Biochemist: What is the starting design, and how does it sit on its target?

The target, a cyclophilin-like domain-containing protein from Sphingomonas oleivorans: MTMNIIVDGTPVKAVLEDNPTSRDFVALLPMTVQFEDFAGREKISHLAPRRLSTEGRTTDYAANVWDITYYVPWGNIAIFYKGYEPSRDLIKMGRIVSGQQALMRSGSFSARIERAD

The 94-residue minibinder: MTKEERRELHKIMLEALKEYKEIEEKKENDDNYKQLRPKMTPKSMIKYIARQLKENEPEESEEKIIELAEEFFNTKSKEALEELIKEVEEYLKQ

The predicted pose of the binder on its target:
Amino acid sequence: MTMNIIVDGTPVKAVLEDNPTSRDFVALLPMTVQFEDFAGREKISHLAPRRLSTEGRTTDYAANVWDITYYVPWGNIAIFYKGYEPSRDLIKMGRIVSGQQALMRSGSFSARIERAD
Amino acid sequence: MTKEERRELHKIMLEALKEYKEIEEKKENDDNYKQLRPKMTPKSMIKYIARQLKENEPEESEEKIIELAEEFFNTKSKEALEELIKEVEEYLKQ
Repeated sequence: MTMNIIVDGTPVKAVLEDNPTSRDFVALLPMTVQFEDFAGREKISHLAPRRLSTEGRTTDYAANVWDITYYVPWGNIAIFYKGYEPSRDLIKMGRIVSGQQALMRSGSFSARIERAD
Repeated sequence: MTKEERRELHKIMLEALKEYKEIEEKKENDDNYKQLRPKMTPKSMIKYIARQLKENEPEESEEKIIELAEEFFNTKSKEALEELIKEVEEYLKQ
């Protein structure tokens, strides 16, 4: 599964894992979301009150740079641009494969997310 | 906004508030806490939820919660945090 995150007309390409969380997310597309910087390590987008499946939640996982993740306690998308320690609260949804510099904007910004496949 | 969606927002707010409280207590008790990566600071989520409730015709029972959330953002006081937790817990008992 692939998707585009479009920031001011610039596509950011992502490849998604084939798991229950990613499938639930793809079923919401296309959608417009707001991103904001969080802790100087990640870009987050709130989905609450909507929740994605956590059925595939398994083990501690350390987010790699440009991983796309779901943070279970708050139900938000988190895209890491710095690494993170192992956590049972994160589910890997996929990763950015190109165009990631478009996400490195200051402040909050809007993005359109669409299926690419 | 449905009743179920409102309850979900309050459940998430409570989780974020408790996480914030836990983080602050660890900072008070451990000068080396900085070496732990924060598990996301919860203020963004609390602010997001308060705005969602405020913009979507808040129920009478939510008005105090929104007020306390705004007080917490402005003062960061431990008293505002504790009162907010209490009010959200009471909401969720209903």

Structural biologist: Its first helix lies along target A48, P49 and W74. Its second runs from target Y84 past F38 to H46, where binder S44 forms a hydrogen bond. All structures and outcomes here are computational predictions, judged at the interface, rather than measurements.

Biochemist: Binder T41, in helix 2, touches target F38. Is the T41A variant predicted to bind more strongly or more weakly?

Structural biologist: Neither; it binds equivalently, so the parent, our best design so far, stays. Alanine still reaches F38, suggesting the hydroxyl is dispensable.

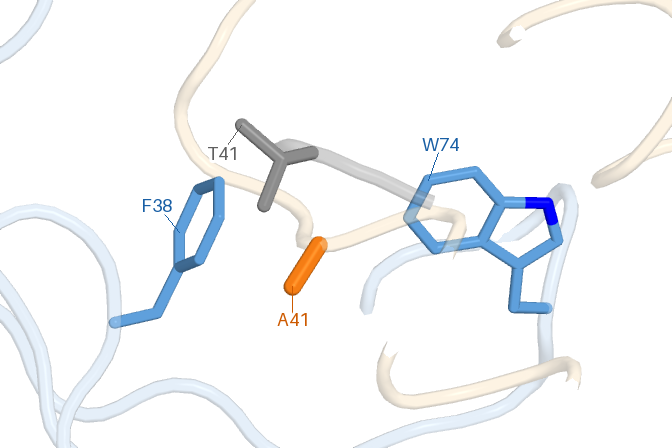
T41A beside target F38 and W74, with the old side chain gray, the new orange and the target blue. Each close-up shows one of several predicted models, with close polar atoms joined by dashes; only those that persist from model to model count as bonds in the text.

Biochemist: In helix 1, E8 contacts target P49 and forms a salt bridge with R51, while I12 touches target W74. Which way does E8M/I12V push predicted binding?

Structural biologist: Downward, with no reliable pose. Losing the charge pair or shortening residue 12 could be responsible.

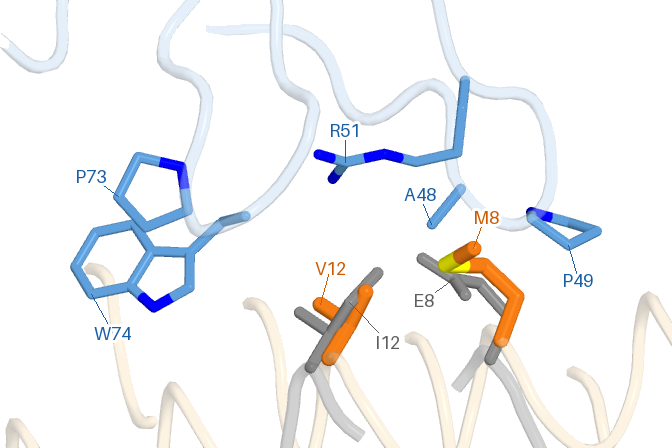
E8M/I12V near target P49, R51 and W74.

Biochemist: Binder E5 rests on target P49. Suppose we introduce E5Q/I12M?

Structural biologist: Probably little change. Q5 keeps P49 and M12 reaches target A48 as well as W74, but helix 2 loses contacts with target F80 and I44, perhaps offsetting that.

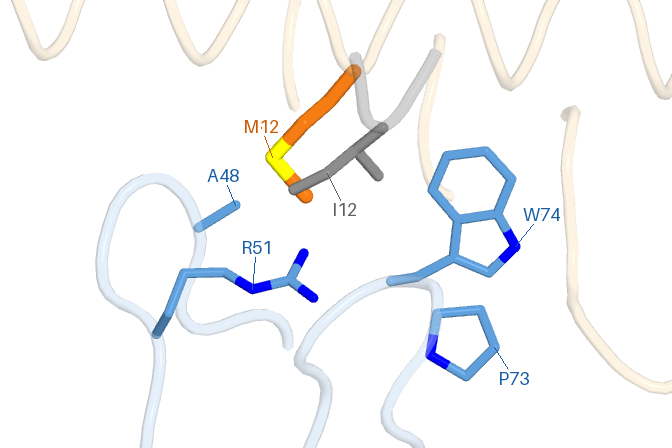
I12M near target A48 and W74.

Biochemist: M45, in helix 2, sits against target H46 and W74. Where does I12M/M45L land relative to the parent?

Structural biologist: Above it in the predictions, becoming the new parent. M12 trades W74 for A48, and L45 keeps both rings, although binder R37 loses its salt bridge to target E42. Leucine's less flexible shape may suit those rings, but neither substitution is tested alone.

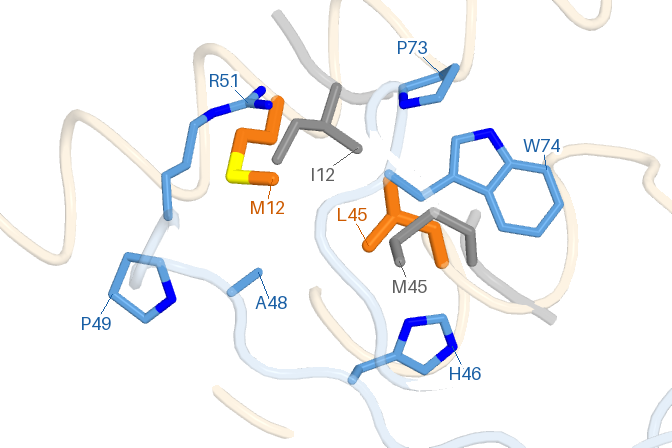
I12M/M45L near target H46, A48 and W74.

Biochemist: Binder E19 grazes target W74, and M40 nestles against target F38, Y71 and W74. Is E19W/M40I stronger or weaker?

Structural biologist: Weaker, by prediction. W19 finds no lasting partner and I40 only brushes W74. Shorter, β-branched isoleucine may fit the aromatic patch poorly, though W19 could share the blame.

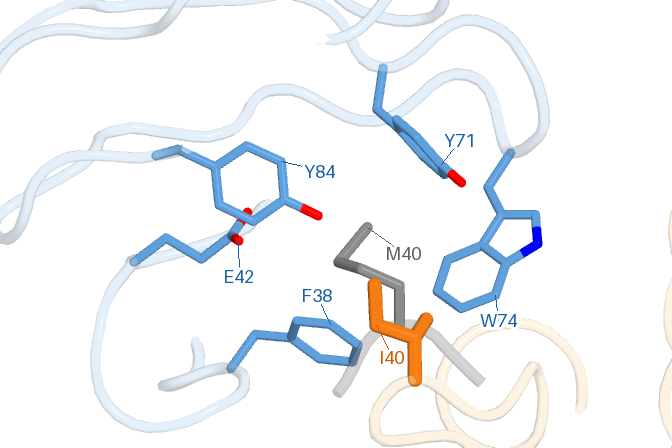
M40I near target F38, Y71 and W74.

Biochemist: P42, in helix 2, lies against target W74. In which direction does P42A move predicted binding?

Structural biologist: Sharply upward, so it is carried forward. A42 keeps W74 while the pose shifts: binder E15 gains W74, M40 leaves it, and Y33 meets target A39 and R41. Proline lacks the amide hydrogen for helical hydrogen bonding, so replacing it may let the helix settle better.

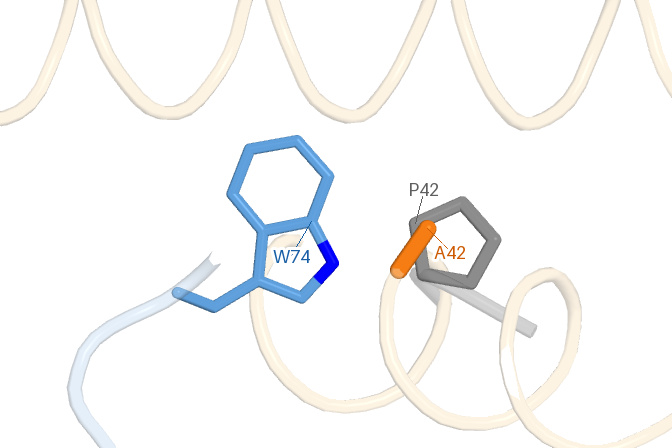
P42A beside target W74.

Biochemist: Binder E5 still touches target P49, and L45 target H46 and W74. What would E5Q/L45D do?

Structural biologist: Binding would probably weaken greatly, and no convincing pose emerges. E5Q appeared in a neutral variant earlier, so I suspect the cost of burying aspartate's charge against those rings.

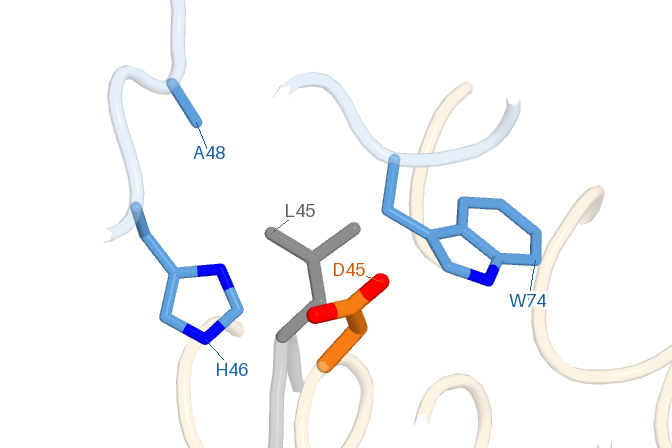
L45D near target H46 and W74.

Biochemist: Binder M40 now contacts target F38 and A39. Where does M40L land?

Structural biologist: On par in the predictions, so methionine stays. Leucine loses A39 but keeps F38, apparently the more useful contact.

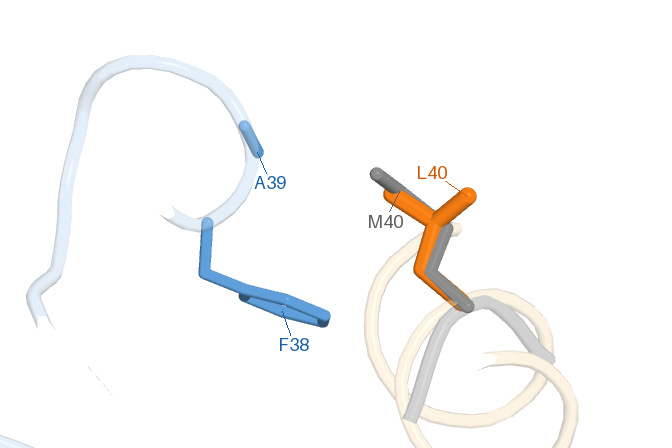
M40L beside target F38 and A39.

Biochemist: R37, in helix 2, again pairs with target E42 and leans on Y84. Does R37K make a stronger binder or a weaker one?

Structural biologist: A weaker one, as modelled. Lysine keeps the salt bridge and Y84 and adds target Y71, so the contact partners don't explain it. Arginine's flat guanidinium may suit this aromatic site better.

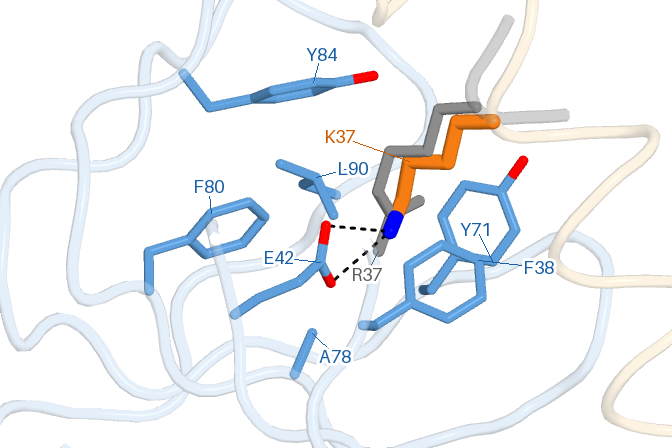
R37K near target E42, Y71 and Y84.

Biochemist: E63, in helix 3, has no regular target contact. Which way does E63K push predicted binding?

Structural biologist: Nowhere; it stays put. Lysine also stays clear of the target, which probably makes the charge reversal unimportant.

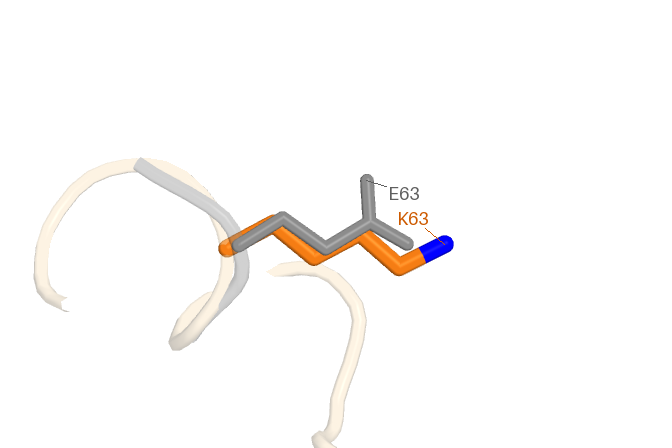
E63K, with no target residue close enough to draw.

Biochemist: Binder E8 now touches only target P49, and M40 still meets F38 and A39. Suppose we try E8W/M40L?

Structural biologist: Little change is expected. W8 adds target R51, L40 keeps F38, and binder M12 and T41 make new contacts with target W74. Since M40L alone is neutral, tryptophan seems merely tolerated.

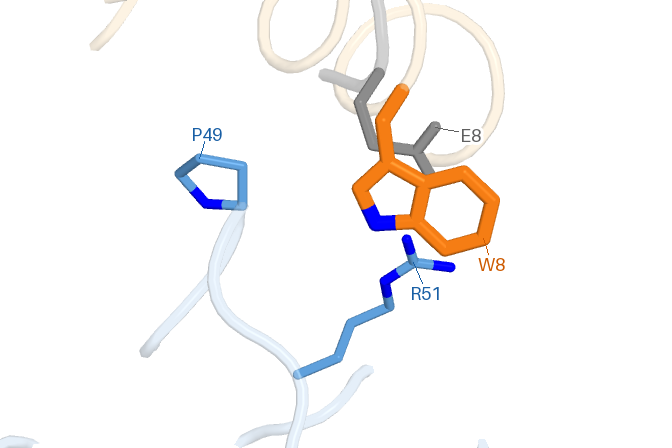
E8W beside target P49 and R51.

Biochemist: In helix 2, Y33 touches target A39, R41 and Y84 and hydrogen-bonds to E42. K34 lies on target Y84 and E85 and bonds to the P86 backbone. Where does Y33V/K34L land?

Structural biologist: Far below the parent in predicted binding. V33 only skims E85, and L34 skims E85 and P86. Neither side chain can hydrogen-bond, so this end probably loses its anchorage.

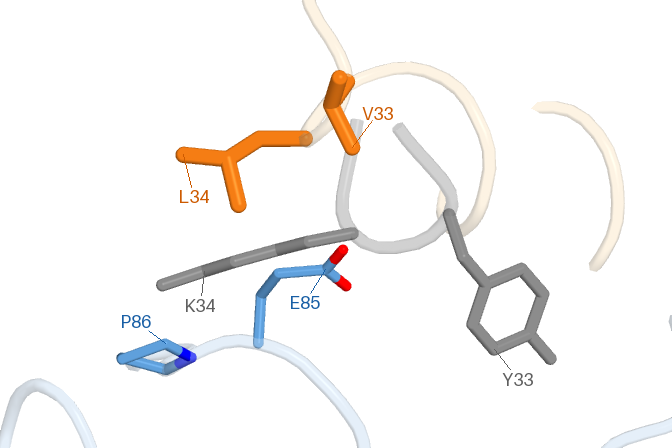
Y33V/K34L near target E85 and P86, with the old binder laid onto the new pose.

Biochemist: Binder E19 now rests on target W74, and R37 holds target E42 and Y84. Is E19D/R37Y stronger or weaker?

Structural biologist: Much weaker, the predictions say. D19 keeps W74. Y37 adds target F38 and Y71 but replaces the salt bridge with a hydrogen bond, while binder K34 loses Y84 and P86. The ring may disturb that polar network, though D19 could contribute.

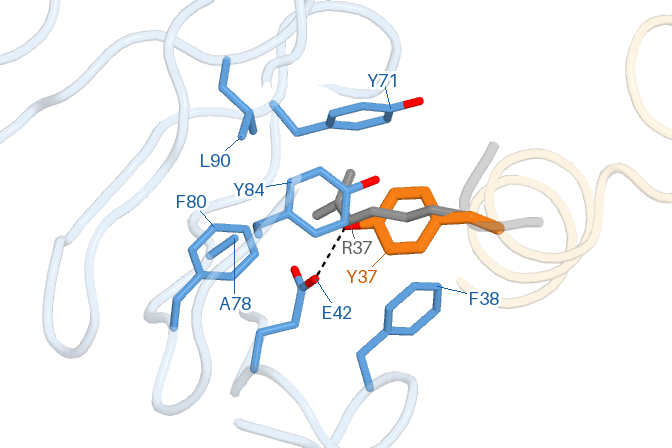
R37Y near target F38, E42, Y71 and Y84.

Biochemist: Binder T41 now touches target Y71 and W74, and A42 touches W74. Which way does T41F/A42T send predicted binding?

Structural biologist: Steeply downward. F41 spreads onto target F38, I44, H46 and N76 too, but T42 loses W74. The added bulk may prop the helix away from its seat.

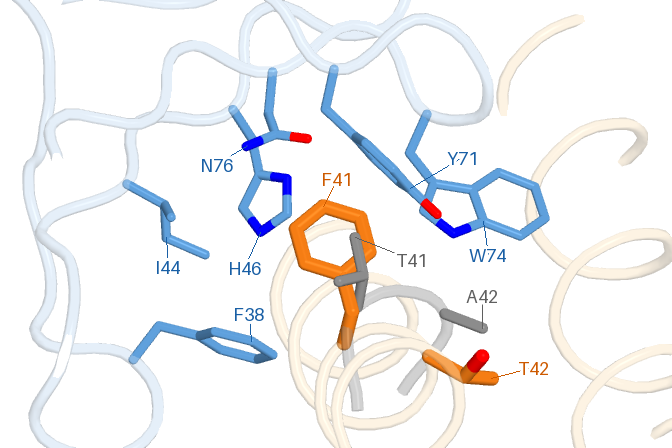
T41F/A42T near target F38, H46, Y71 and W74.

Biochemist: Back at binder E8, on target P49, what would E8Y do?

Structural biologist: It would probably weaken binding. Tyrosine adds target R51, as tryptophan does, while binder T41 loses target Y71. The contacts don't clearly explain why the two aromatics fare differently.

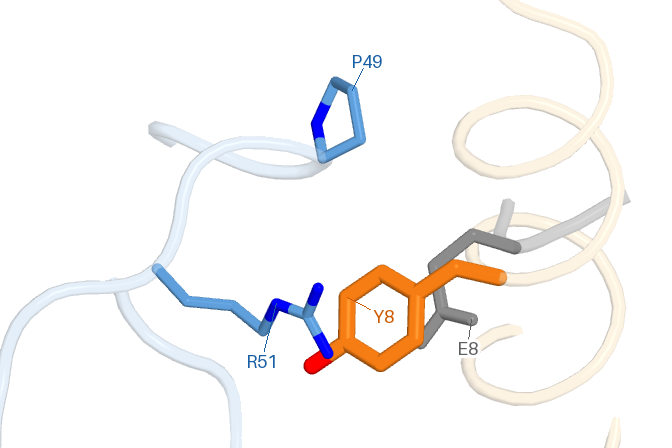
E8Y beside target P49 and R51.

Biochemist: E15 and A16, in helix 1, both touch target W74. Where does E15Y/A16M land?

Structural biologist: Far below the parent, as computed. Both still touch W74, but binder K34 loses target Y84. Two larger side chains may crowd the tryptophan and tilt the binder.

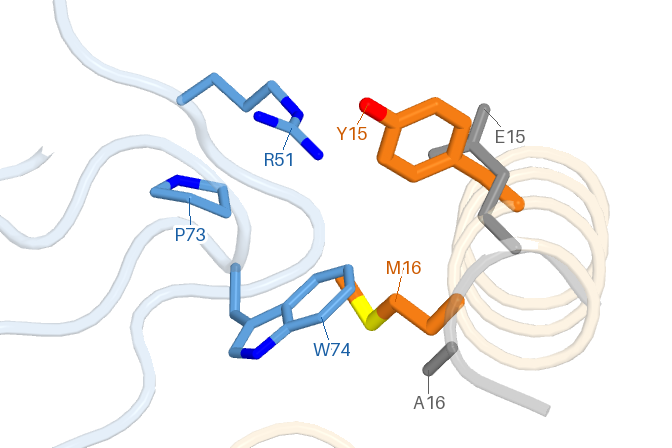
E15Y/A16M near target P73 and W74.

Biochemist: Binder E15 meets target W74, and T41 meets both Y71 and W74. Is E15A/T41A stronger or weaker?

Structural biologist: Predicted stronger, and it becomes the parent. A15 keeps W74, A41 keeps Y71, and binder R37 gains target F38, packing less against E42 but retaining the salt bridge. Smaller side chains may allow a closer fit. T41A was neutral only in an earlier parent, so neither substitution gets sole credit.

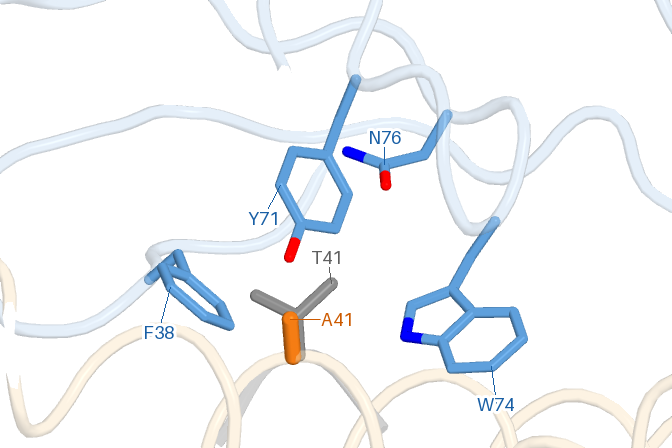
T41A near target F38, Y71 and W74.

Biochemist: Binder E19 touches target W74, while L68, in helix 3, makes no steady contact. Which way does E19K/L68K push predicted binding?

Structural biologist: Neither way, so the parent stays. K19 still touches W74, perhaps through its aliphatic stem, and K68 remains out of contact.

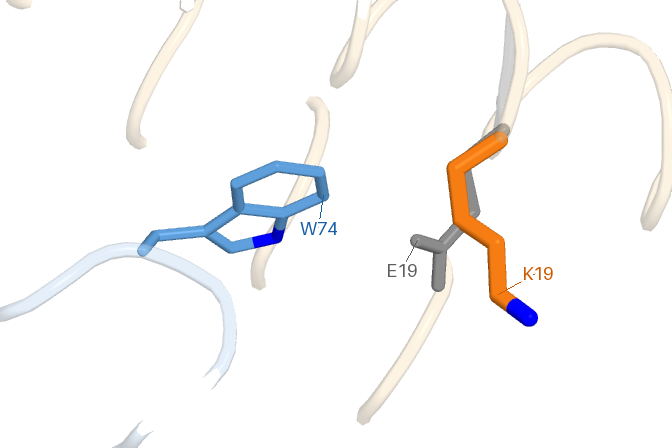
E19K beside target W74.

Biochemist: Which design comes out best overall?

Structural biologist: The one carrying I12M/E15A/T41A/P42A/M45L, with a confidently modelled interface and predicted binding far above the start.

Its sequence: MTKEERRELHKMMLAALKEYKEIEEKKENDDNYKQLRPKMAAKSLIKYIARQLKENEPEESEEKIIELAEEFFNTKSKEALEELIKEVEEYLKQ

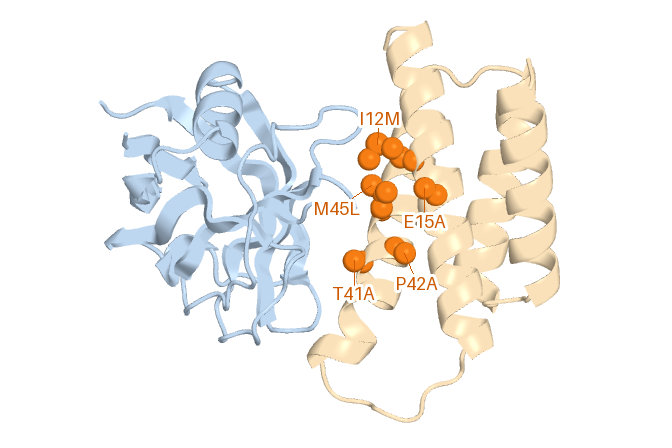
The final complex, with the target pale blue, the binder pale orange and side chains differing from the start as orange spheres.

Biochemist: So what does this target want from a binder?

Structural biologist: The predictions favor small, nonpolar side chains around target W74 and Y71: alanine at binder positions 15, 16, 41 and 42, with P42A the clearest single gain. Larger hydrophobic residues flank them: methionine at 12, leucine at 45, and methionine or leucine at 40 against target F38.

They also favor keeping binder Y33, K34 and R37 as polar anchors around target E42, Y84 and P86. Binder S44 and Y48 hydrogen-bond to target E36, H46 and the A48 backbone, although neither is varied.

Avoid proline at 42, lysine at 37 and tyrosine at 8, and be wary of charge at 45 or extra bulk beside target W74. Touching more target residues does not by itself improve predicted binding.